Interviewer: What is the target, and where does the binder sit?

Designer: It is an HxlR family transcriptional regulator from Gammaproteobacteria. A 79-residue minibinder is modelled against a site made of helices, strands and loops. Every structure and binding change here is computed, not measured.

Interviewer: The target sequence is: MANSKARRAENNLEKESSRAECGDMQSCPVTTAIDVIGGKWKVIILYQLRGKTLRFGELKRSIPRITQKMLTHQLRELEADKLITRHVYAEVPPKVEYTSTDLAERLNPALDLLCEWGSEYQKAHQD

The starting binder is: PSFREIDDRLHPMFDRTIERASDAELERLKGEAAFERLLRRLLRRLGIALTKDEFDDIYDLTELYFARKIDAELARRRA

Here is the predicted structure of the unmutated complex.
Amino acid sequence: MANSKARRAENNLEKESSRAECGDMQSCPVTTAIDVIGGKWKVIILYQLRGKTLRFGELKRSIPRITQKMLTHQLRELEADKLITRHVYAEVPPKVEYTSTDLAERLNPALDLLCEWGSEYQKAHQD
Amino acid sequence: PSFREIDDRLHPMFDRTIERASDAELERLKGEAAFERLLRRLLRRLGIALTKDEFDDIYDLTELYFARKIDAELARRRA
């Protein structure tokens, strides 16, 4: 009883500190993260690129449901947000490869947790 | 041929395609597979043979440029 109450008070202090930083709707870091990686494809693309360099065709093959047009557009947005680097090699004809940035790699623990949660959700709603 | 050579030859062909197309055709060309079919046709006309990955790279380099030119032309026609 007493240990549980003290632990709850510690957790509330941590929550209050985090909530104060996220209390401003226009500067909330969670909202920023959602704005940047939100949508169906960006998280999947980043997951495929973790620790790898992939050619455009390799990425497309690893995400079979994405169209070439959608992949191109998603990659440009990720590049603009500095989550991937686009390498265009001056070959004949040119080769295009993609790598994740250090900033994107720091998302990996969060992506793992999202994957775990998604797996549990799928299992709970399996047809 | 180098990317610059392919790009230099493709851009005028894109421009002619866009100039001659109706608004309905331009909207169709923004469709999922429509640009891919156009690009294959244009490269074949230029006598350029590419592997699957080389074609996909050219697609990746050119699709957004083409889509943006279509949007600009449609906006110009509606002004």

Any binding benefit from the binder substitutions S2N, D53E and L64R together?

Designer: None; they are a large predicted liability. Originally, binder Ser2 grazes the target, Asp53 forms a salt bridge with target Arg61, and Leu64 rests against target His73 and Arg76. The variant has no reliable bound arrangement. An arginine beside Arg76 may be repelled, but the three effects cannot be separated.

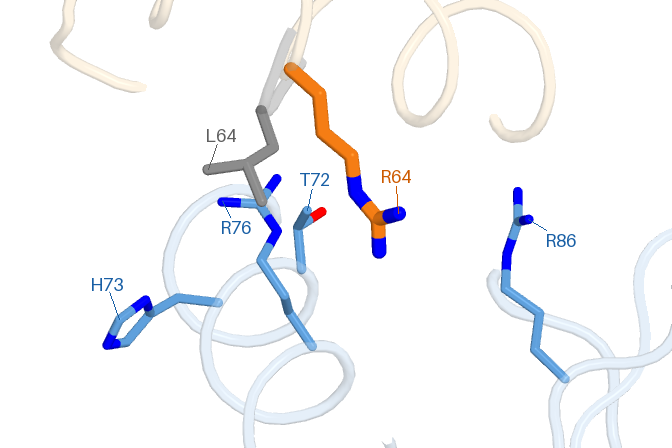
L64R is shown with target Thr72, His73, Arg76 and Arg86, the old side chain gray, the new orange and the target's residues blue. Here and below, any dashes link polar atoms that lie close in one sampled model; some don't hold up in repeat predictions, and the text doesn't count them.

Interviewer: Do F66V and R68E tend to improve or spoil binding?

Designer: They tend to spoil it, in the prediction. Neither position touches the target steadily, before or after. The cost may be indirect: binder Lys52 now lies near the like-charged target Arg61, and binder Ile58 loses contact with target Pro94.

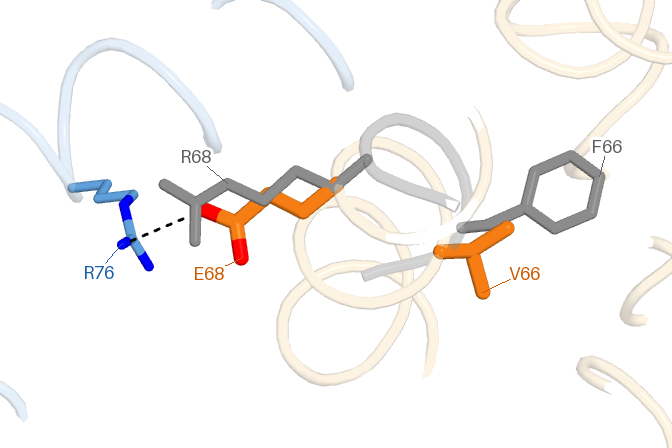
F66V and R68E are shown with target Arg76.

Interviewer: If I drop the P1N, F3V and D60W variant, am I missing a better binder?

Designer: No, drop it; predicted binding declines sharply. Binder Phe3 normally meets target Pro94, while binder Asp60 hydrogen-bonds to target Thr72 and Tyr98 and pairs with Arg76. The variant cannot be placed with confidence. Bulky, uncharged tryptophan probably disrupts that network, though the other substitutions may contribute.

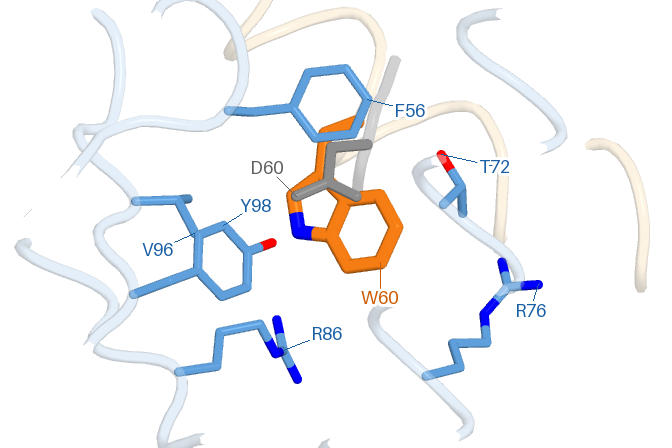
D60W is shown with target Phe56, Thr72, Arg76 and Tyr98.

Interviewer: Do I6L and D60Q make this a better binder?

Designer: No, a far worse one in the model. Binder Ile6 only brushes target Pro93 beforehand, and no dependable complex emerges afterward. Losing binder Asp60 is the likelier cause: glutamine can hydrogen-bond, but it is longer and lacks the charge that complements target Arg76.

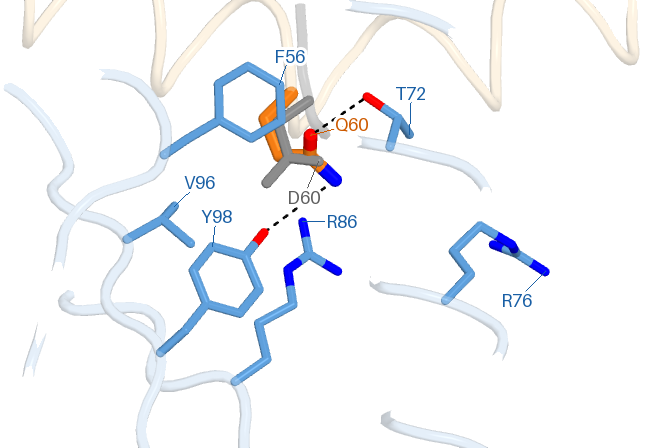
D60Q is shown with target Phe56, Thr72, Arg76 and Tyr98.

Interviewer: Verdict on A49P, K52Q and L64I?

Designer: Predicted to be beneficial, so this variant replaces the start as the working design. Binder Ile64 keeps leucine's contacts with target His73 and Arg76 and adds Thr72, so its branching may fit better. Binder positions 49 and 52 make no lasting contact either way, yet could share the credit.

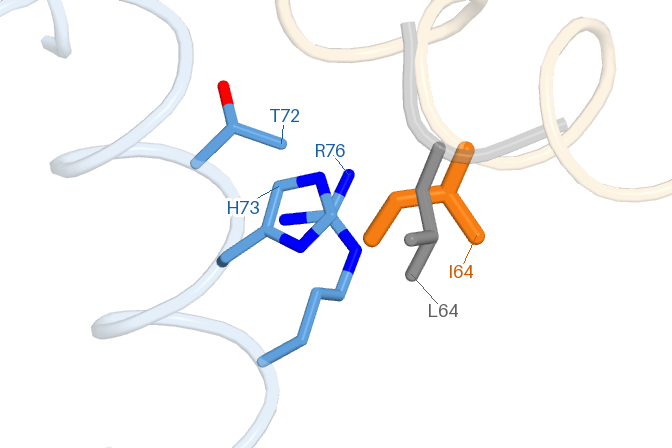
L64I is shown with target Thr72, His73 and Arg76.

Interviewer: I need something at least as good as the working design. Does I6L with Y59F clear that bar?

Designer: Yes, it is predicted to surpass it, and both are kept. Binder position 6 goes from skimming target Pro93 to packing against Pro94. Binder Phe59 lies against target Gln68 and Lys69 as tyrosine does, suggesting the hydroxyl is dispensable. Binder Glu32 also gains a hydrogen bond to the backbone of target Lys69. Neither substitution can take sole credit.

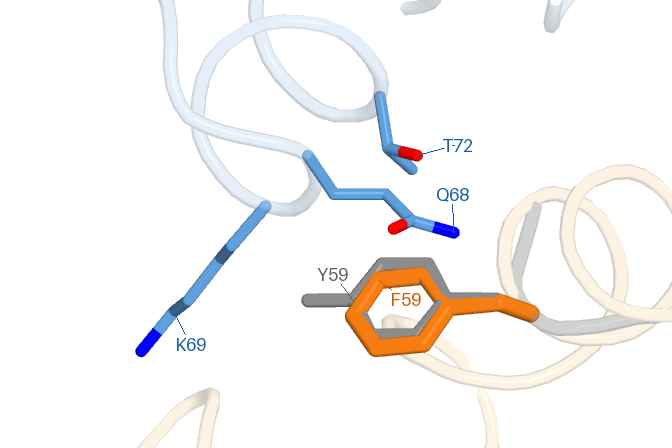
Y59F is shown with target Gln68, Lys69 and Thr72.

Interviewer: Any benefit from E54D and D57S?

Designer: None; the pair is a predicted liability. Binder Asp57 forms a salt bridge with target Arg55 and packs against it, Lys95 and Val96. Serine offers only a hydrogen bond to Arg55 and contact with Val96. Binder Asp54 gains its own bridge to Arg55, apparently too little to compensate.

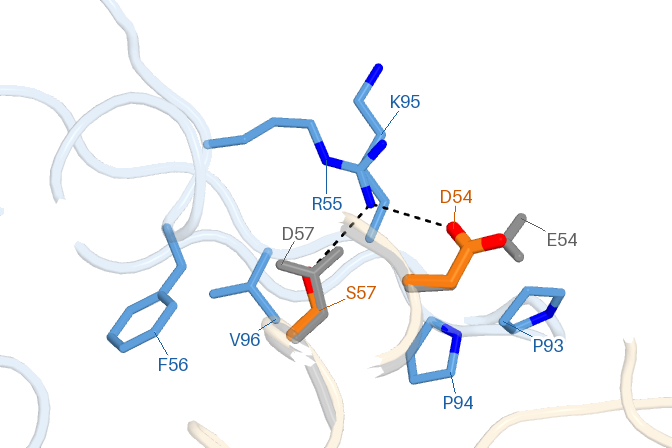
E54D and D57S are shown with target Arg55, Pro93, Lys95 and Val96.

Interviewer: Does P1L tend to improve or spoil binding?

Designer: It tends to improve computed binding, and it joins the working design. Proline packs against target Val92, whereas leucine only skims the target loop from Glu91 to Pro94. Binder Phe3, however, gains target Val88 and Ala90, while other contacts lapse, including binder Leu6 with target Pro94. The benefit may come from better seating of Phe3 on that nonpolar patch.

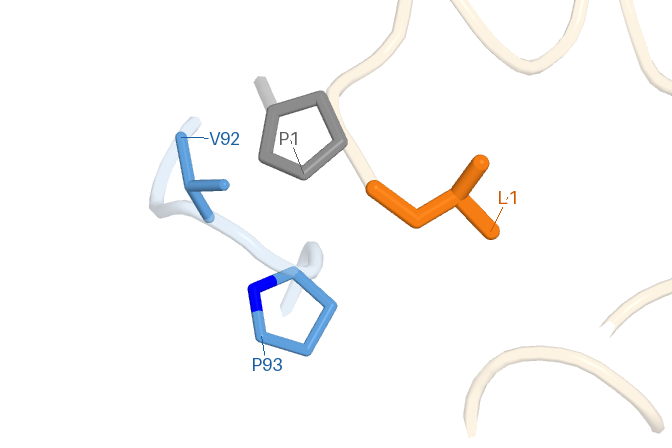
P1L is shown with target Val92 and Pro93.

Interviewer: I'm tempted to drop L42I with I48V. Would I miss a better binder?

Designer: No, it is expected to bind about the same. Neither position holds a target contact in either form. Binder Asp56 regains packing with target Gln68, without evident benefit, and the working design stays.

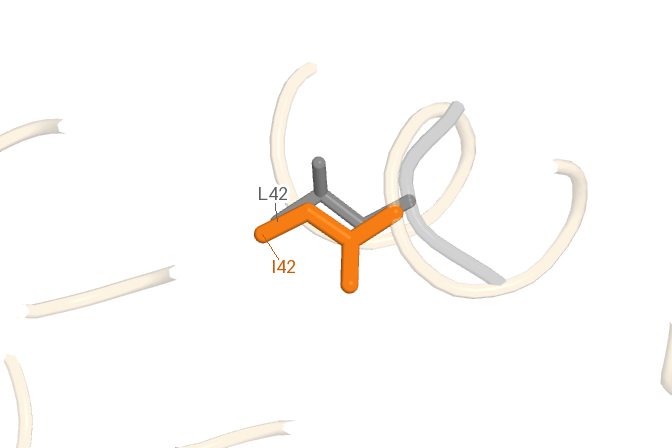
L42I is shown, with no target residue close enough to draw.

Interviewer: Does I48V alone make a better binder?

Designer: No, it is no different in the model, and is not kept. This binder loop residue has no steady partner on the target, so trimming one carbon plausibly matters little.

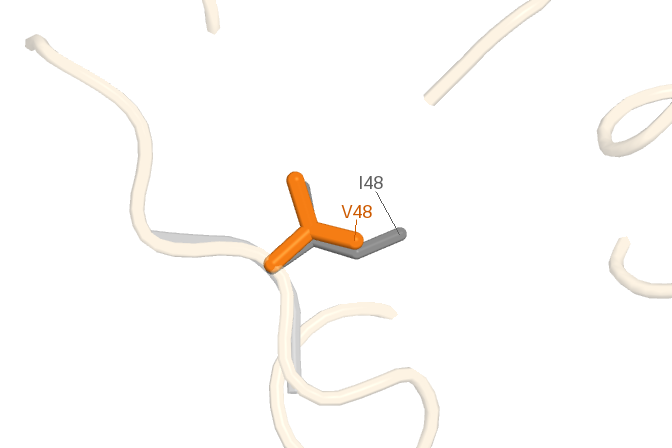
I48V is shown, with no target residue within drawing range.

Interviewer: Verdict on E32D, I48V and I70V?

Designer: Neutral, by prediction, and not carried forward. Binder Glu32 hydrogen-bonds to target Thr67 and the backbone of Gln68 and Lys69; the shorter aspartate merely rests against Thr67. The other two positions make no stable contact. The contacts don't explain why this loss is tolerated.

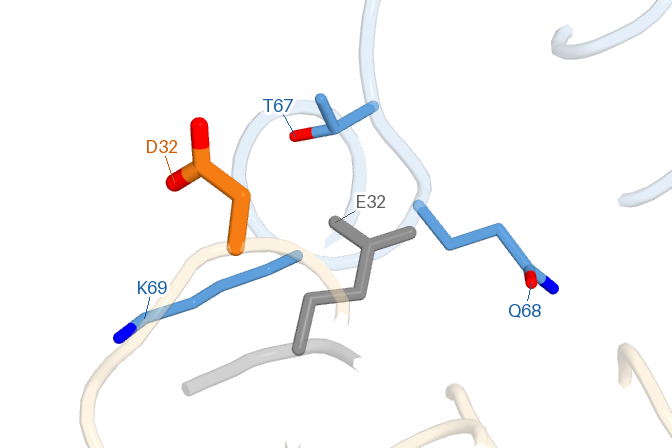
E32D is shown with target Thr67, Gln68 and Lys69.

Interviewer: Does L1M with E32D at least match the working design?

Designer: No, its predicted binding falls short. Here binder Asp32 holds only target Lys69. Binder Met1 brushes less of the target loop than leucine, and binder Phe3 loses target Ala90. Either substitution could contribute.

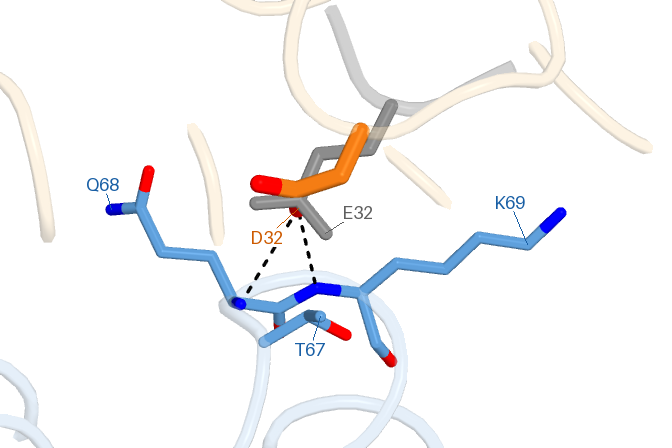
E32D is drawn beside target Thr67, Gln68 and Lys69.

Interviewer: Any benefit from D15S, E32D and R78A?

Designer: None; they are a modelled liability. Binder Asp32 keeps the hydrogen bond to target Thr67 but loses those to the backbone. Binder positions 15 and 78 have no steady contacts, yet binder Phe3 loses target Val88 and Ala90. Since E32D also appears in a neutral variant, it cannot simply take the blame.

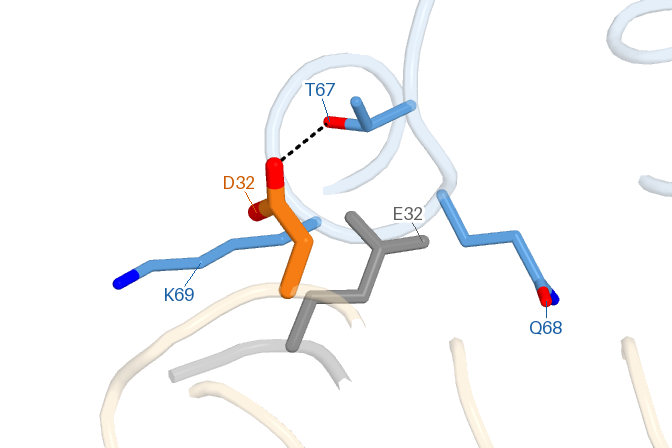
E32D appears with target Thr67, Gln68 and Lys69.

Interviewer: Does D57L tend to improve or spoil binding?

Designer: It spoils predicted binding severely, leaving no trustworthy placement. This substitution stands alone, so it isolates the importance of binder Asp57. Leucine has a similar shape but cannot form the salt bridge with target Arg55, which suggests that polarity and charge matter here.

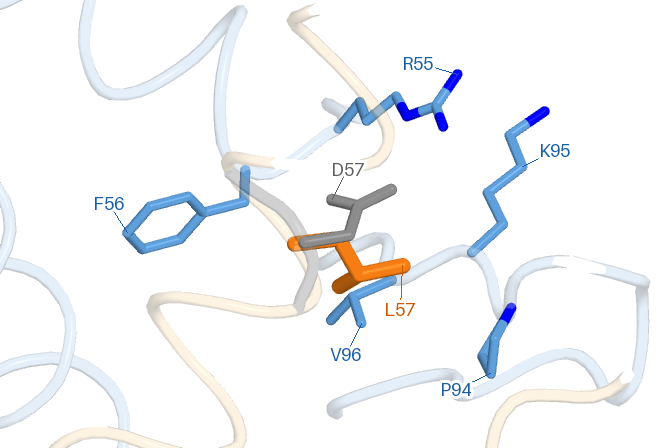
D57L is laid onto the earlier design's pose, with target Arg55, Phe56, Lys95 and Val96.

Interviewer: Would dropping E54Y mean missing a better binder?

Designer: No, drop it; computed binding declines. Binder Glu54 touches target Pro93, and tyrosine adds Arg55 and Pro94. But binder Asp57 loses its packing against target Arg55, and binder Phe3 loses target Ala90. The ring may win its contacts at the expense of more useful ones.

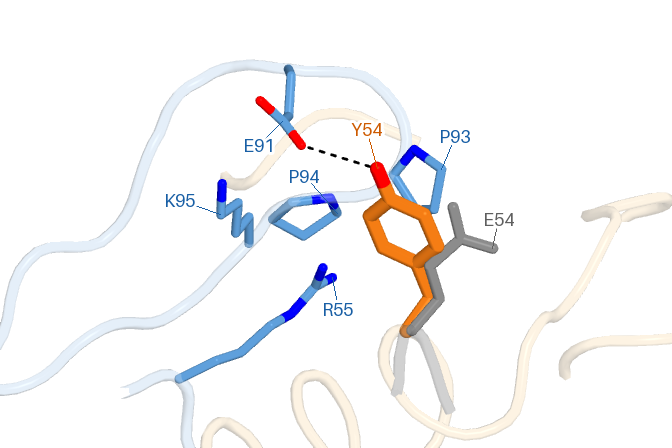
E54Y is shown with target Arg55, Pro93 and Pro94.

Interviewer: Do D57M and F59Y make a better binder?

Designer: No, a far worse one by prediction, with no credible bound structure. Methionine removes the charge facing target Arg55, and tyrosine restores a hydroxyl to the ring beside target Gln68 and Lys69. Given D57L, and the starting binder's tolerance of Tyr59, methionine is the likelier culprit.

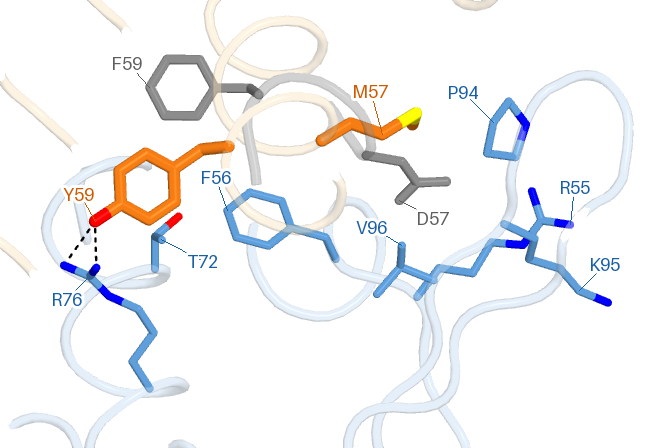
D57M and F59Y are shown with target Arg55, Phe56, Thr72 and Val96.

Interviewer: Which design is best overall?

Designer: The one carrying P1L, I6L, A49P, K52Q, Y59F and I64 in place of leucine. It has a confidently modelled interface and is predicted to bind far better than the start.

Its sequence is: LSFRELDDRLHPMFDRTIERASDAELERLKGEAAFERLLRRLLRRLGIPLTQDEFDDIFDLTEIYFARKIDAELARRRA

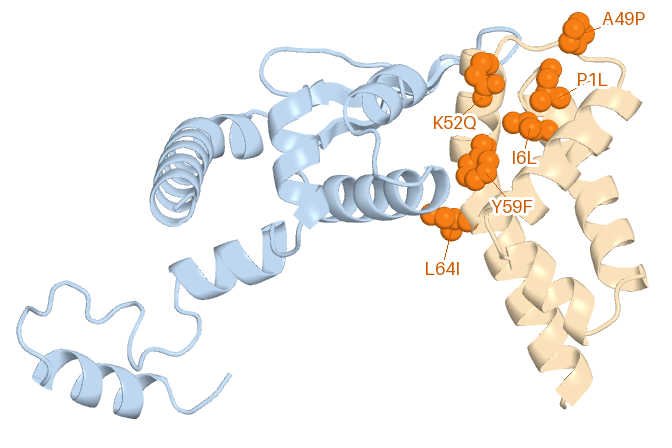
The whole final complex is shown with the target pale blue, the binder pale orange and side chains that differ from the start as orange spheres.

Interviewer: So what does this target want from a binder?

Designer: The predictions favor an acidic face on the binder's fourth helix: Asp53, Asp57 and Asp60 pair with target Arg61, Arg55 and Arg76, respectively. The case for Asp57 is the most direct. Binder Asp56 and Glu63 add hydrogen bonds to target Gln68 and His73, and binder Glu32 reaches more of target Thr67 through Lys69 than aspartate does.

Around those acids, they favor nonpolar packing: binder Phe59 against target Gln68 and Lys69, binder Ile64 against target Thr72, His73 and Arg76, and binder Phe3 and Leu61 against target Val88 and Pro94, with leucine at binder position 1. They disfavor replacing binder Asp57 or putting tyrosine at 54 and, less certainly because other substitutions accompany them, replacing Asp60 or putting arginine at 64.